Designing a minibinder against a bacterial CatB-related O-acetyltransferase

Target, a CatB-related O-acetyltransferase: MSLSLKNLYRCISHRVRQPDASIQWGAIVSLDSTLSTKVKVFDGCRIFNCDIGRYTYLGGSCHFERTKIGAFTSIGSQVICGRGTHPLSFISTYPGFYTDKAQGAEFLGASQTFTDTPRTIIGSDVWIGDRAIIIGGVDVGHGAVIAAGAVVTRNVPAFAIVGGVPAKVIKYRFPESVITDILISKWWDAPIDHIRAASKFSDKPELFIVSINEQNKLVT

Starting binder: MRLEGYVKGRRVILIAKGPFDDDDDLDPDQLIVIIYDPKKDELKIFRLTSSSDPEDFRALMEYIDQ

A model of the two together, with the target as the first chain:
């Protein structure tokens, strides 16, 4: 595994900024990325301009760009997310025609006329299987599941299970009323002690949510 | 470019000498990493260039992660 001086600087910088995160030193994490407490980044990952919420982990050899990721999200290996886009309605998809920082721009005189780097949003408690691809600019709702190898080209509703190429909704994790209760609870934002106390109900979502909601009332 | 802070109770000073831009291909000419462990009263200095032995990179990261 080849290290550059630049990447060594990145690795050490992130250890100083968030000592509670775990970054395998074969991973590349840009300086403008933020890692929250208990984030794990495995070897071979390339992470540029991302904000990663607490307890989230990324399996090996992922490539994430310009993505905000929520808390408690489980990401498999070799996932690609948030890569740049090209305008389909312009005369050409070649970047030299529409951005001043790309291939051919110096010969074609381009100015920035298209947003080719949209922000991607992945919620909390999402499960992304190995080798999934998520197109830049997509929103993946809280609690969603992206099956291994899926190519996600559109927004994914909260708690939807999607798969295939292009990915389609297969089903939802819970009945709509349960999904609504979970979304209102926002349990992934609760103090870790409240989550720990509720964890005895992890196989009974409605009881888990009651526990979270009662504990939040006691903090007032 | 310079950064300092703490990793696992040890003070770390990180200095990149030469050109450096996170967004393009420019690498620094040298990294200097200074680590002081107050529990052991121990100071270590790592001076790394592109010609440094890869094992020196490994030794640094293993030391920081202890």

All structures and outcomes described here are computed predictions, and none has been measured in the laboratory.

1. The first variant combines D24P, L26P and T49D. In a binder loop, Asp24 and Leu26 make backbone hydrogen bonds to target Lys6, while Thr49 grazes target Leu5. The modelled interaction gets stronger, and this variant becomes the parent sequence. Pro24 now rests on target Asp32 and Pro26 on target Leu31. Between them, Asp25 gains a backbone hydrogen bond to target Lys6, a salt bridge with Arg10 and contact with Ser30. Proline restricts the backbone, so the pair may hold Asp25 in place, although no single mutation can be credited.

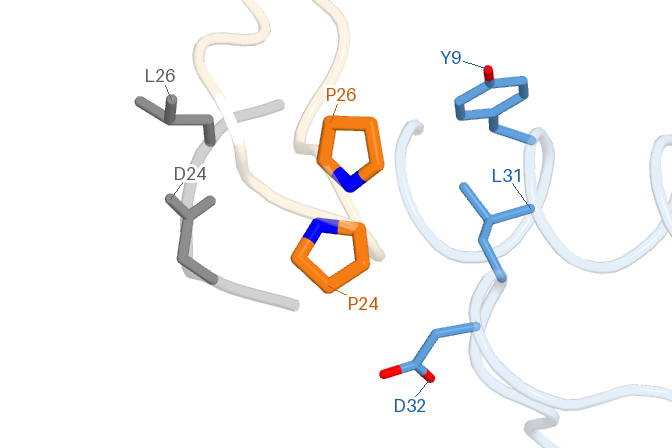
L26P and D24P near target Tyr9, Leu31 and Asp32, with old side chains in gray overlaid on the new pose, new ones in orange and target residues in blue. Dashes in these pictures mark polar contacts in a single prediction; the description keeps to bonds found in a majority of the models.

2. L14F and L60I alter two binder leucines: Leu14 lies against target Tyr9, Ile12 and Ser13, and Leu60 against target Leu8 and Ile12. The modelled interaction gets weaker, so the parent sequence stays. Phe14 keeps Tyr9 and Ile12 but loses Ser13, and Ile60 hardly reaches Ile12. Both replacements are hydrophobic, which suggests that shape matters along this target helix.

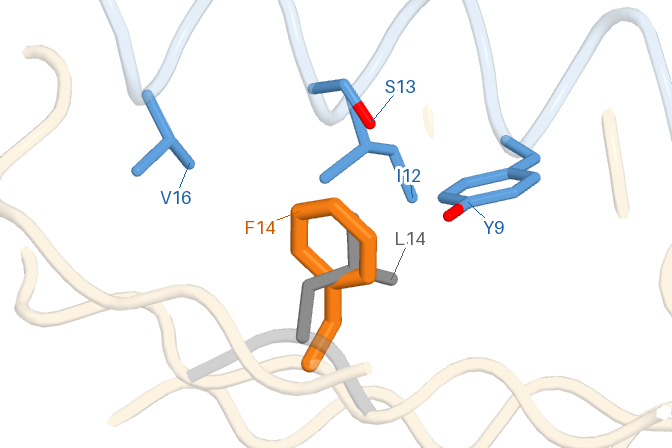
L14F beside target Tyr9, Ile12, Ser13 and Val16.

3. L14F returns at the same helix contact, now with P26H, which replaces the proline resting on target Leu31. This time the modelled interaction gets much weaker. Phe14 retains the leucine's partners and His26 makes a backbone hydrogen bond to target Lys6, but the binder loop loses its contacts from Pro24 to Asp32 and from Asp25 to Arg10 and Ser30. A rearranged loop may explain the loss, with Phe14 possibly contributing.

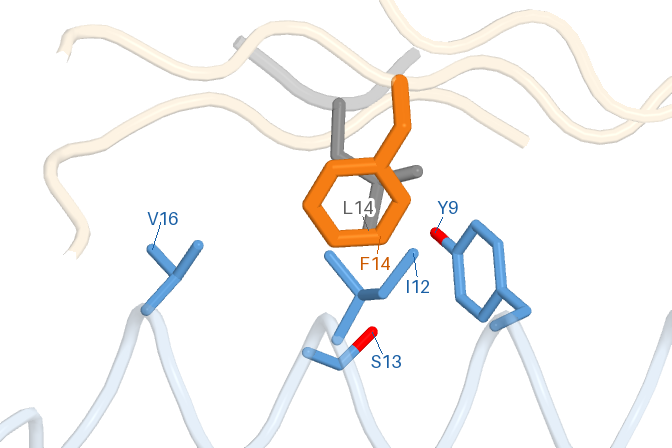
L14F with target Tyr9, Ile12, Ser13 and Val16.

4. Next come P24S, D25Y and E62M. Binder Pro24 touches target Asp32, Asp25 engages target Lys6, Arg10, Ser30 and Leu31, and Glu62 skims target Trp25. The result is a weaker modelled interaction. Tyr25 leans on Lys6 and Arg10 without the former salt bridges or hydrogen bonds, Ser24 only brushes Lys6, and Met62 has no lasting contact. Removing a negative charge beside two basic residues is a likely cost.

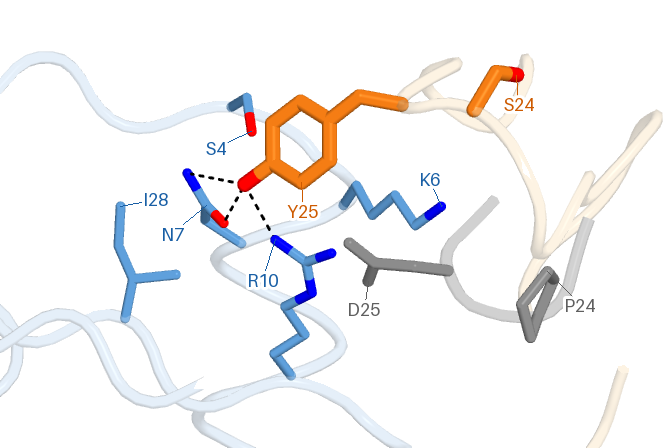
D25Y and P24S near target Lys6, Asn7 and Arg10, with the old binder overlaid on the new pose.

5. This variant carries E4K, Q30M and L31F. Binder Glu4 and Gln30 lie at the fringes of target Val16 and Leu5 respectively, whereas binder Leu31 nestles among target Leu5, Leu8 and Tyr9. The modelled interaction gets far weaker, and the binder cannot be placed reliably. Phenylalanine may be too bulky for the leucine's site, but there are no dependable contacts to confirm this.

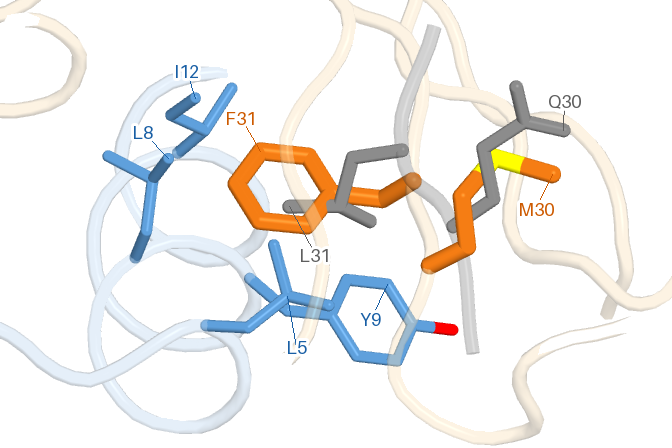
L31F and Q30M overlaid on the parent pose, near target Leu5, Leu8, Tyr9 and Ile12.

6. F57I and M61I change the binder's helix. Phe57 contacts target Leu3, Ser4, Leu5 and Leu8, and Met61 contacts target Leu8, Cys11, Ile12, Arg15 and Trp25. The modelled interaction gets stronger, and both mutations join the parent sequence. Ile57 sits on target Leu8, and Ile61 on target Leu3, Leu8 and Trp25. That tryptophan loses binder Arg58 but gains Ile64 and Asp65. The compact isoleucines may together let the helix settle better against Trp25, even though each reaches less of the target.

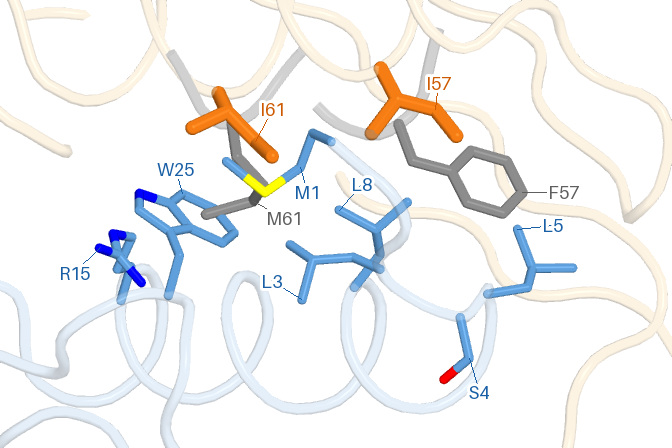
M61I and F57I among target Leu3, Leu5, Leu8, Arg15 and Trp25.

7. A16M replaces a binder alanine lying against target Tyr9, and R47T an arginine with no persistent target contact. With this pair, the modelled interaction gets much weaker. Met16 still meets Tyr9, but despite some new contacts elsewhere, the binder loses the Asp25 salt bridge to Arg10, along with Leu14's contact with Ser13 and Pro24's with Asp32. The longer side chain may act as a wedge, though an effect of R47T cannot be excluded.

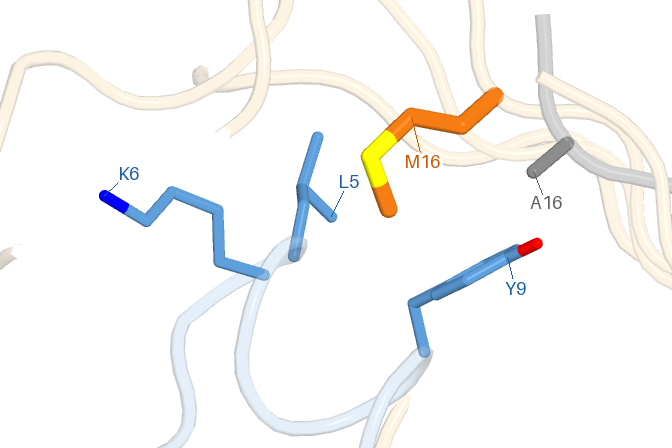
A16M beside target Leu5, Lys6 and Tyr9.

8. Consider E4Y, L31P and I57V. Binder Glu4 grazes target Val16, binder Leu31 contacts target Leu5, Leu8 and Tyr9, and Ile57 also meets Leu8. A much weaker modelled interaction follows, with no trustworthy arrangement of the complex. Proline lacks the backbone NH used in strand pairing, so L31P could disturb the binder's sheet as well as remove a well-fitting side chain.

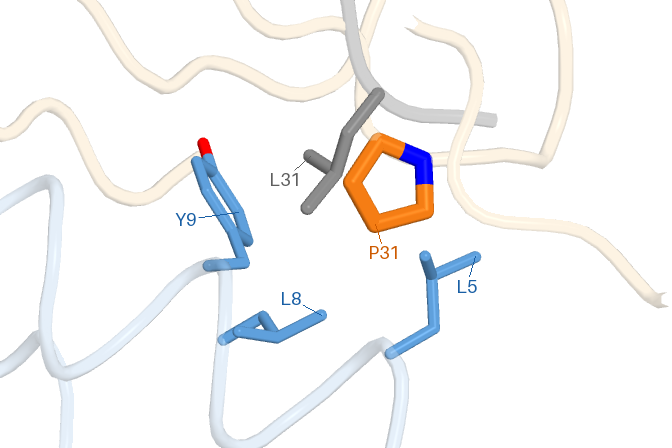
L31P overlaid on the parent pose, near target Leu5, Leu8 and Tyr9.

9. M1A, L48V and L60A each shorten a binder side chain. Met1 lightly touches target Tyr9, Leu48 skims target Leu5 and Leu8, and Leu60 rests on target Ile12. The modelled interaction gets far weaker, and the binder's position becomes uncertain. Lost hydrophobic volume may loosen both the interface and the binder's own core.

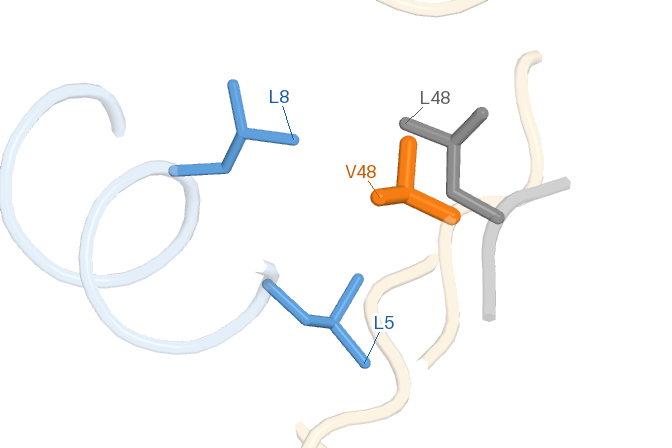
L48V overlaid on the parent pose, near target Leu5 and Leu8.

10. V7Q and D25Q introduce two glutamines. Binder Val7 lies against target Arg15 and Val16, while Asp25 pairs with target Arg10, touches Ser30 and hydrogen bonds to Lys6 and the backbone of target Leu31. Here the modelled interaction gets much weaker, and no reliable complex emerges. Glutamine offers neither valine's compact nonpolar surface nor aspartate's charge, so either mutation could be responsible.

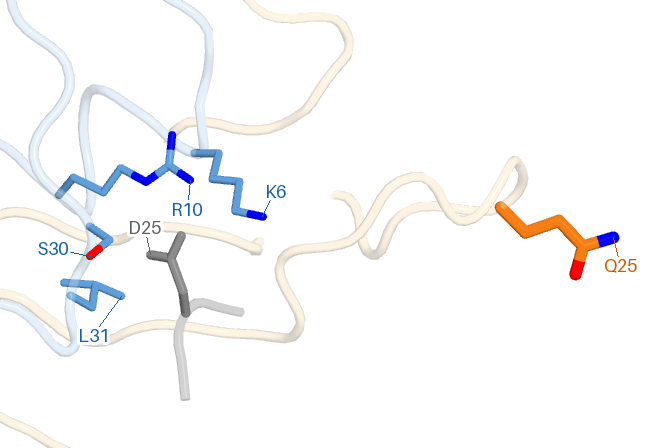
D25Q overlaid on the parent pose, near target Lys6, Arg10, Ser30 and Leu31.

11. Q30E and S50E add negative charge where binder Gln30 and Ser50 brush target Leu5. The modelled interaction is essentially unchanged, and neither mutation is kept. Both glutamates remain marginal to Leu5, probably too peripheral to matter much.

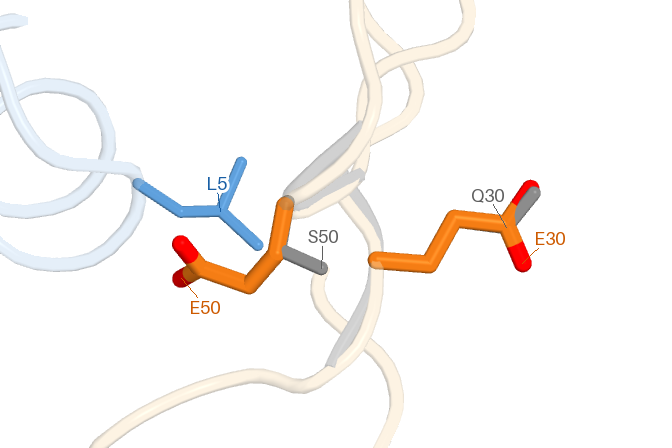
Q30E and S50E near target Leu5.

12. S50E is now paired with M1R, at binder positions that just reach target Leu5 and Tyr9 respectively. The modelled interaction stays about the same, and the parent sequence is retained. Neither new side chain engages its neighbour more closely, which suggests that these edge positions tolerate charge without benefiting from it.

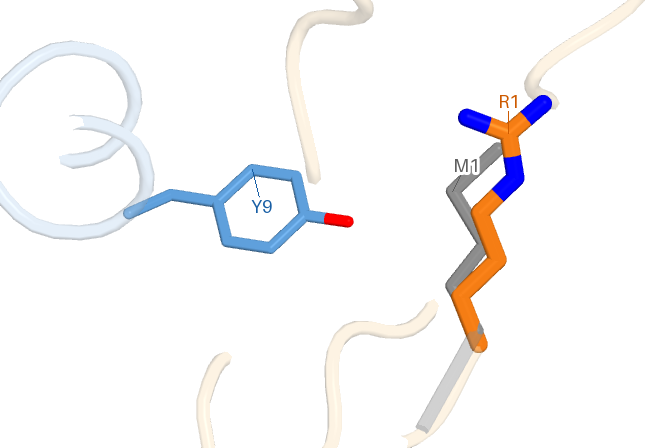
M1R near target Tyr9.

13. L31Q, V33E and I61E make three binder positions polar. Leu31 contacts target Leu5, Leu8 and Tyr9, Val33 grazes target Ile12, and Ile61 contacts target Leu3, Leu8 and Trp25. The modelled interaction gets far weaker, and the binder shifts on the target. Gln31 and Glu33 find no stable partners, and Glu61 keeps only Trp25. This largely nonpolar surface probably cannot repay the cost of stripping water from polar groups.

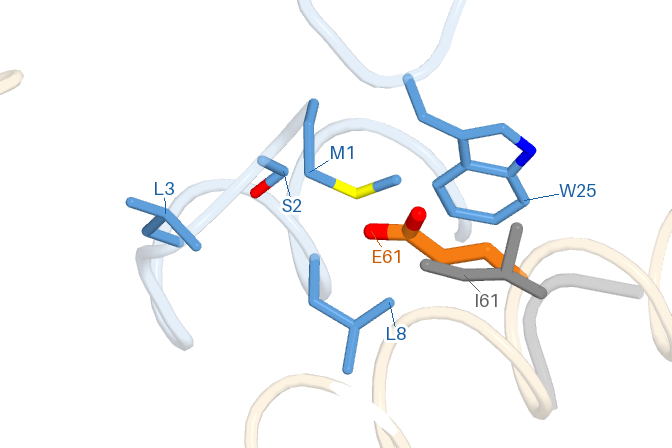
I61E near target Met1, Leu3, Leu8 and Trp25.

14. In the variant with L3T, L48D and I61M, the replaced binder residues are Leu3, on target Ser13, Leu48, at the edge of target Leu5 and Leu8, and Ile61, on target Leu3, Leu8 and Trp25. The modelled interaction gets weaker. Thr3 moves to target Val16, Asp48 presses against Leu5 and Leu8, and Met61 trades Leu8 for target Met1. Binder Ile64 also loses target Ile12. A carboxylate against two leucines is one plausible penalty among these changes.

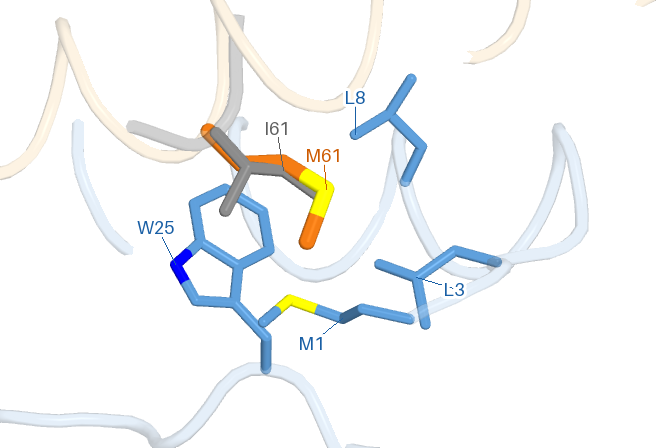
I61M near target Met1, Leu3, Leu8 and Trp25.

15. P28V and L48F replace binder Pro28, which lies against target Leu5, Lys6 and Tyr9, and Leu48, which skims target Leu5 and Leu8. The modelled interaction comes out weaker. Val28 keeps the proline's partners, Phe48 meets both leucines more fully, and binder Asp27 forms a salt bridge with Lys6. However, binder Pro26 loses target Leu31, and binder Leu31 loses target Leu5. A looser loop or crowding by the ring may outweigh the gains, but the contacts do not settle this.

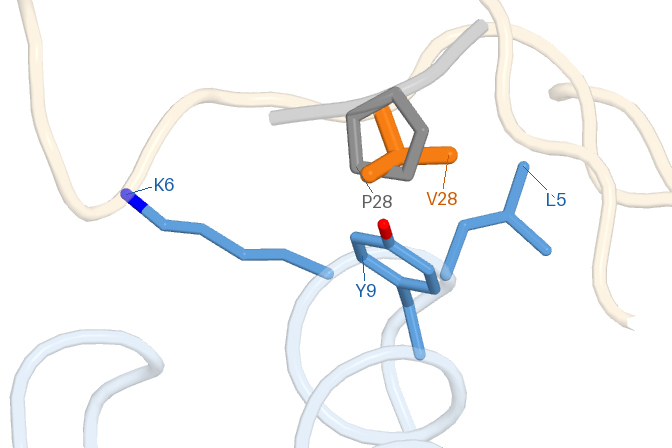
P28V beside target Leu5, Lys6 and Tyr9.

The best design overall is variant 6, which carries D24P, L26P, T49D, F57I and M61I. Its modelled interaction is much stronger than that of the starting binder, and its interface is predicted with confidence.

Final binder: MRLEGYVKGRRVILIAKGPFDDDPDPDPDQLIVIIYDPKKDELKIFRLDSSSDPEDIRALIEYIDQ

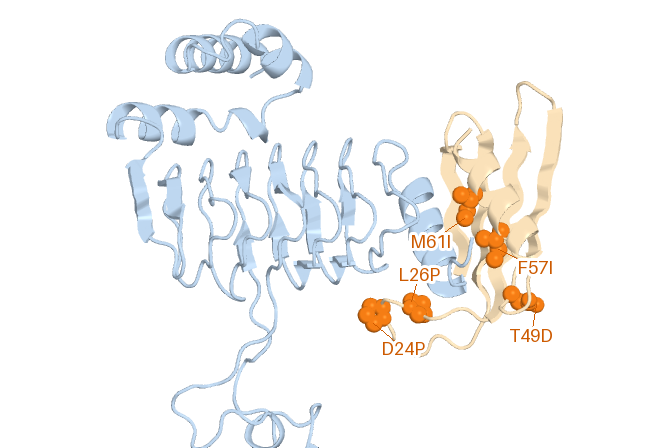
The whole final complex, with the target in pale blue, the binder in pale orange and side chains that differ from the start as orange spheres.

Against this target, the predictions favor a closely fitted hydrophobic face along the helix bearing Leu5, Leu8, Tyr9, Ile12 and Val16. The binder's strands supply aliphatic side chains at Leu3, Val7, Val12, Leu14 and Leu31, with a small alanine at position 16. Its helix adds Ile57, Leu60, Ile61 and Ile64, extending the contact to target Leu3 and Trp25, while Asp65 pairs with target Arg15 and hydrogen bonds to Trp25. In the binder's loop, the predictions favor prolines at 24, 26 and 28 and an acidic Asp25 facing target Lys6 and Arg10.

Binder positions 1, 30 and 50 appear to tolerate charge. The predictions argue against neutralizing Asp25, placing polar groups on the hydrophobic face, adding bulk at 14, 16, 31 or 48, shrinking Leu60, or putting proline into the strand at 31. Because every variant combines mutations, these preferences for individual positions remain inferences.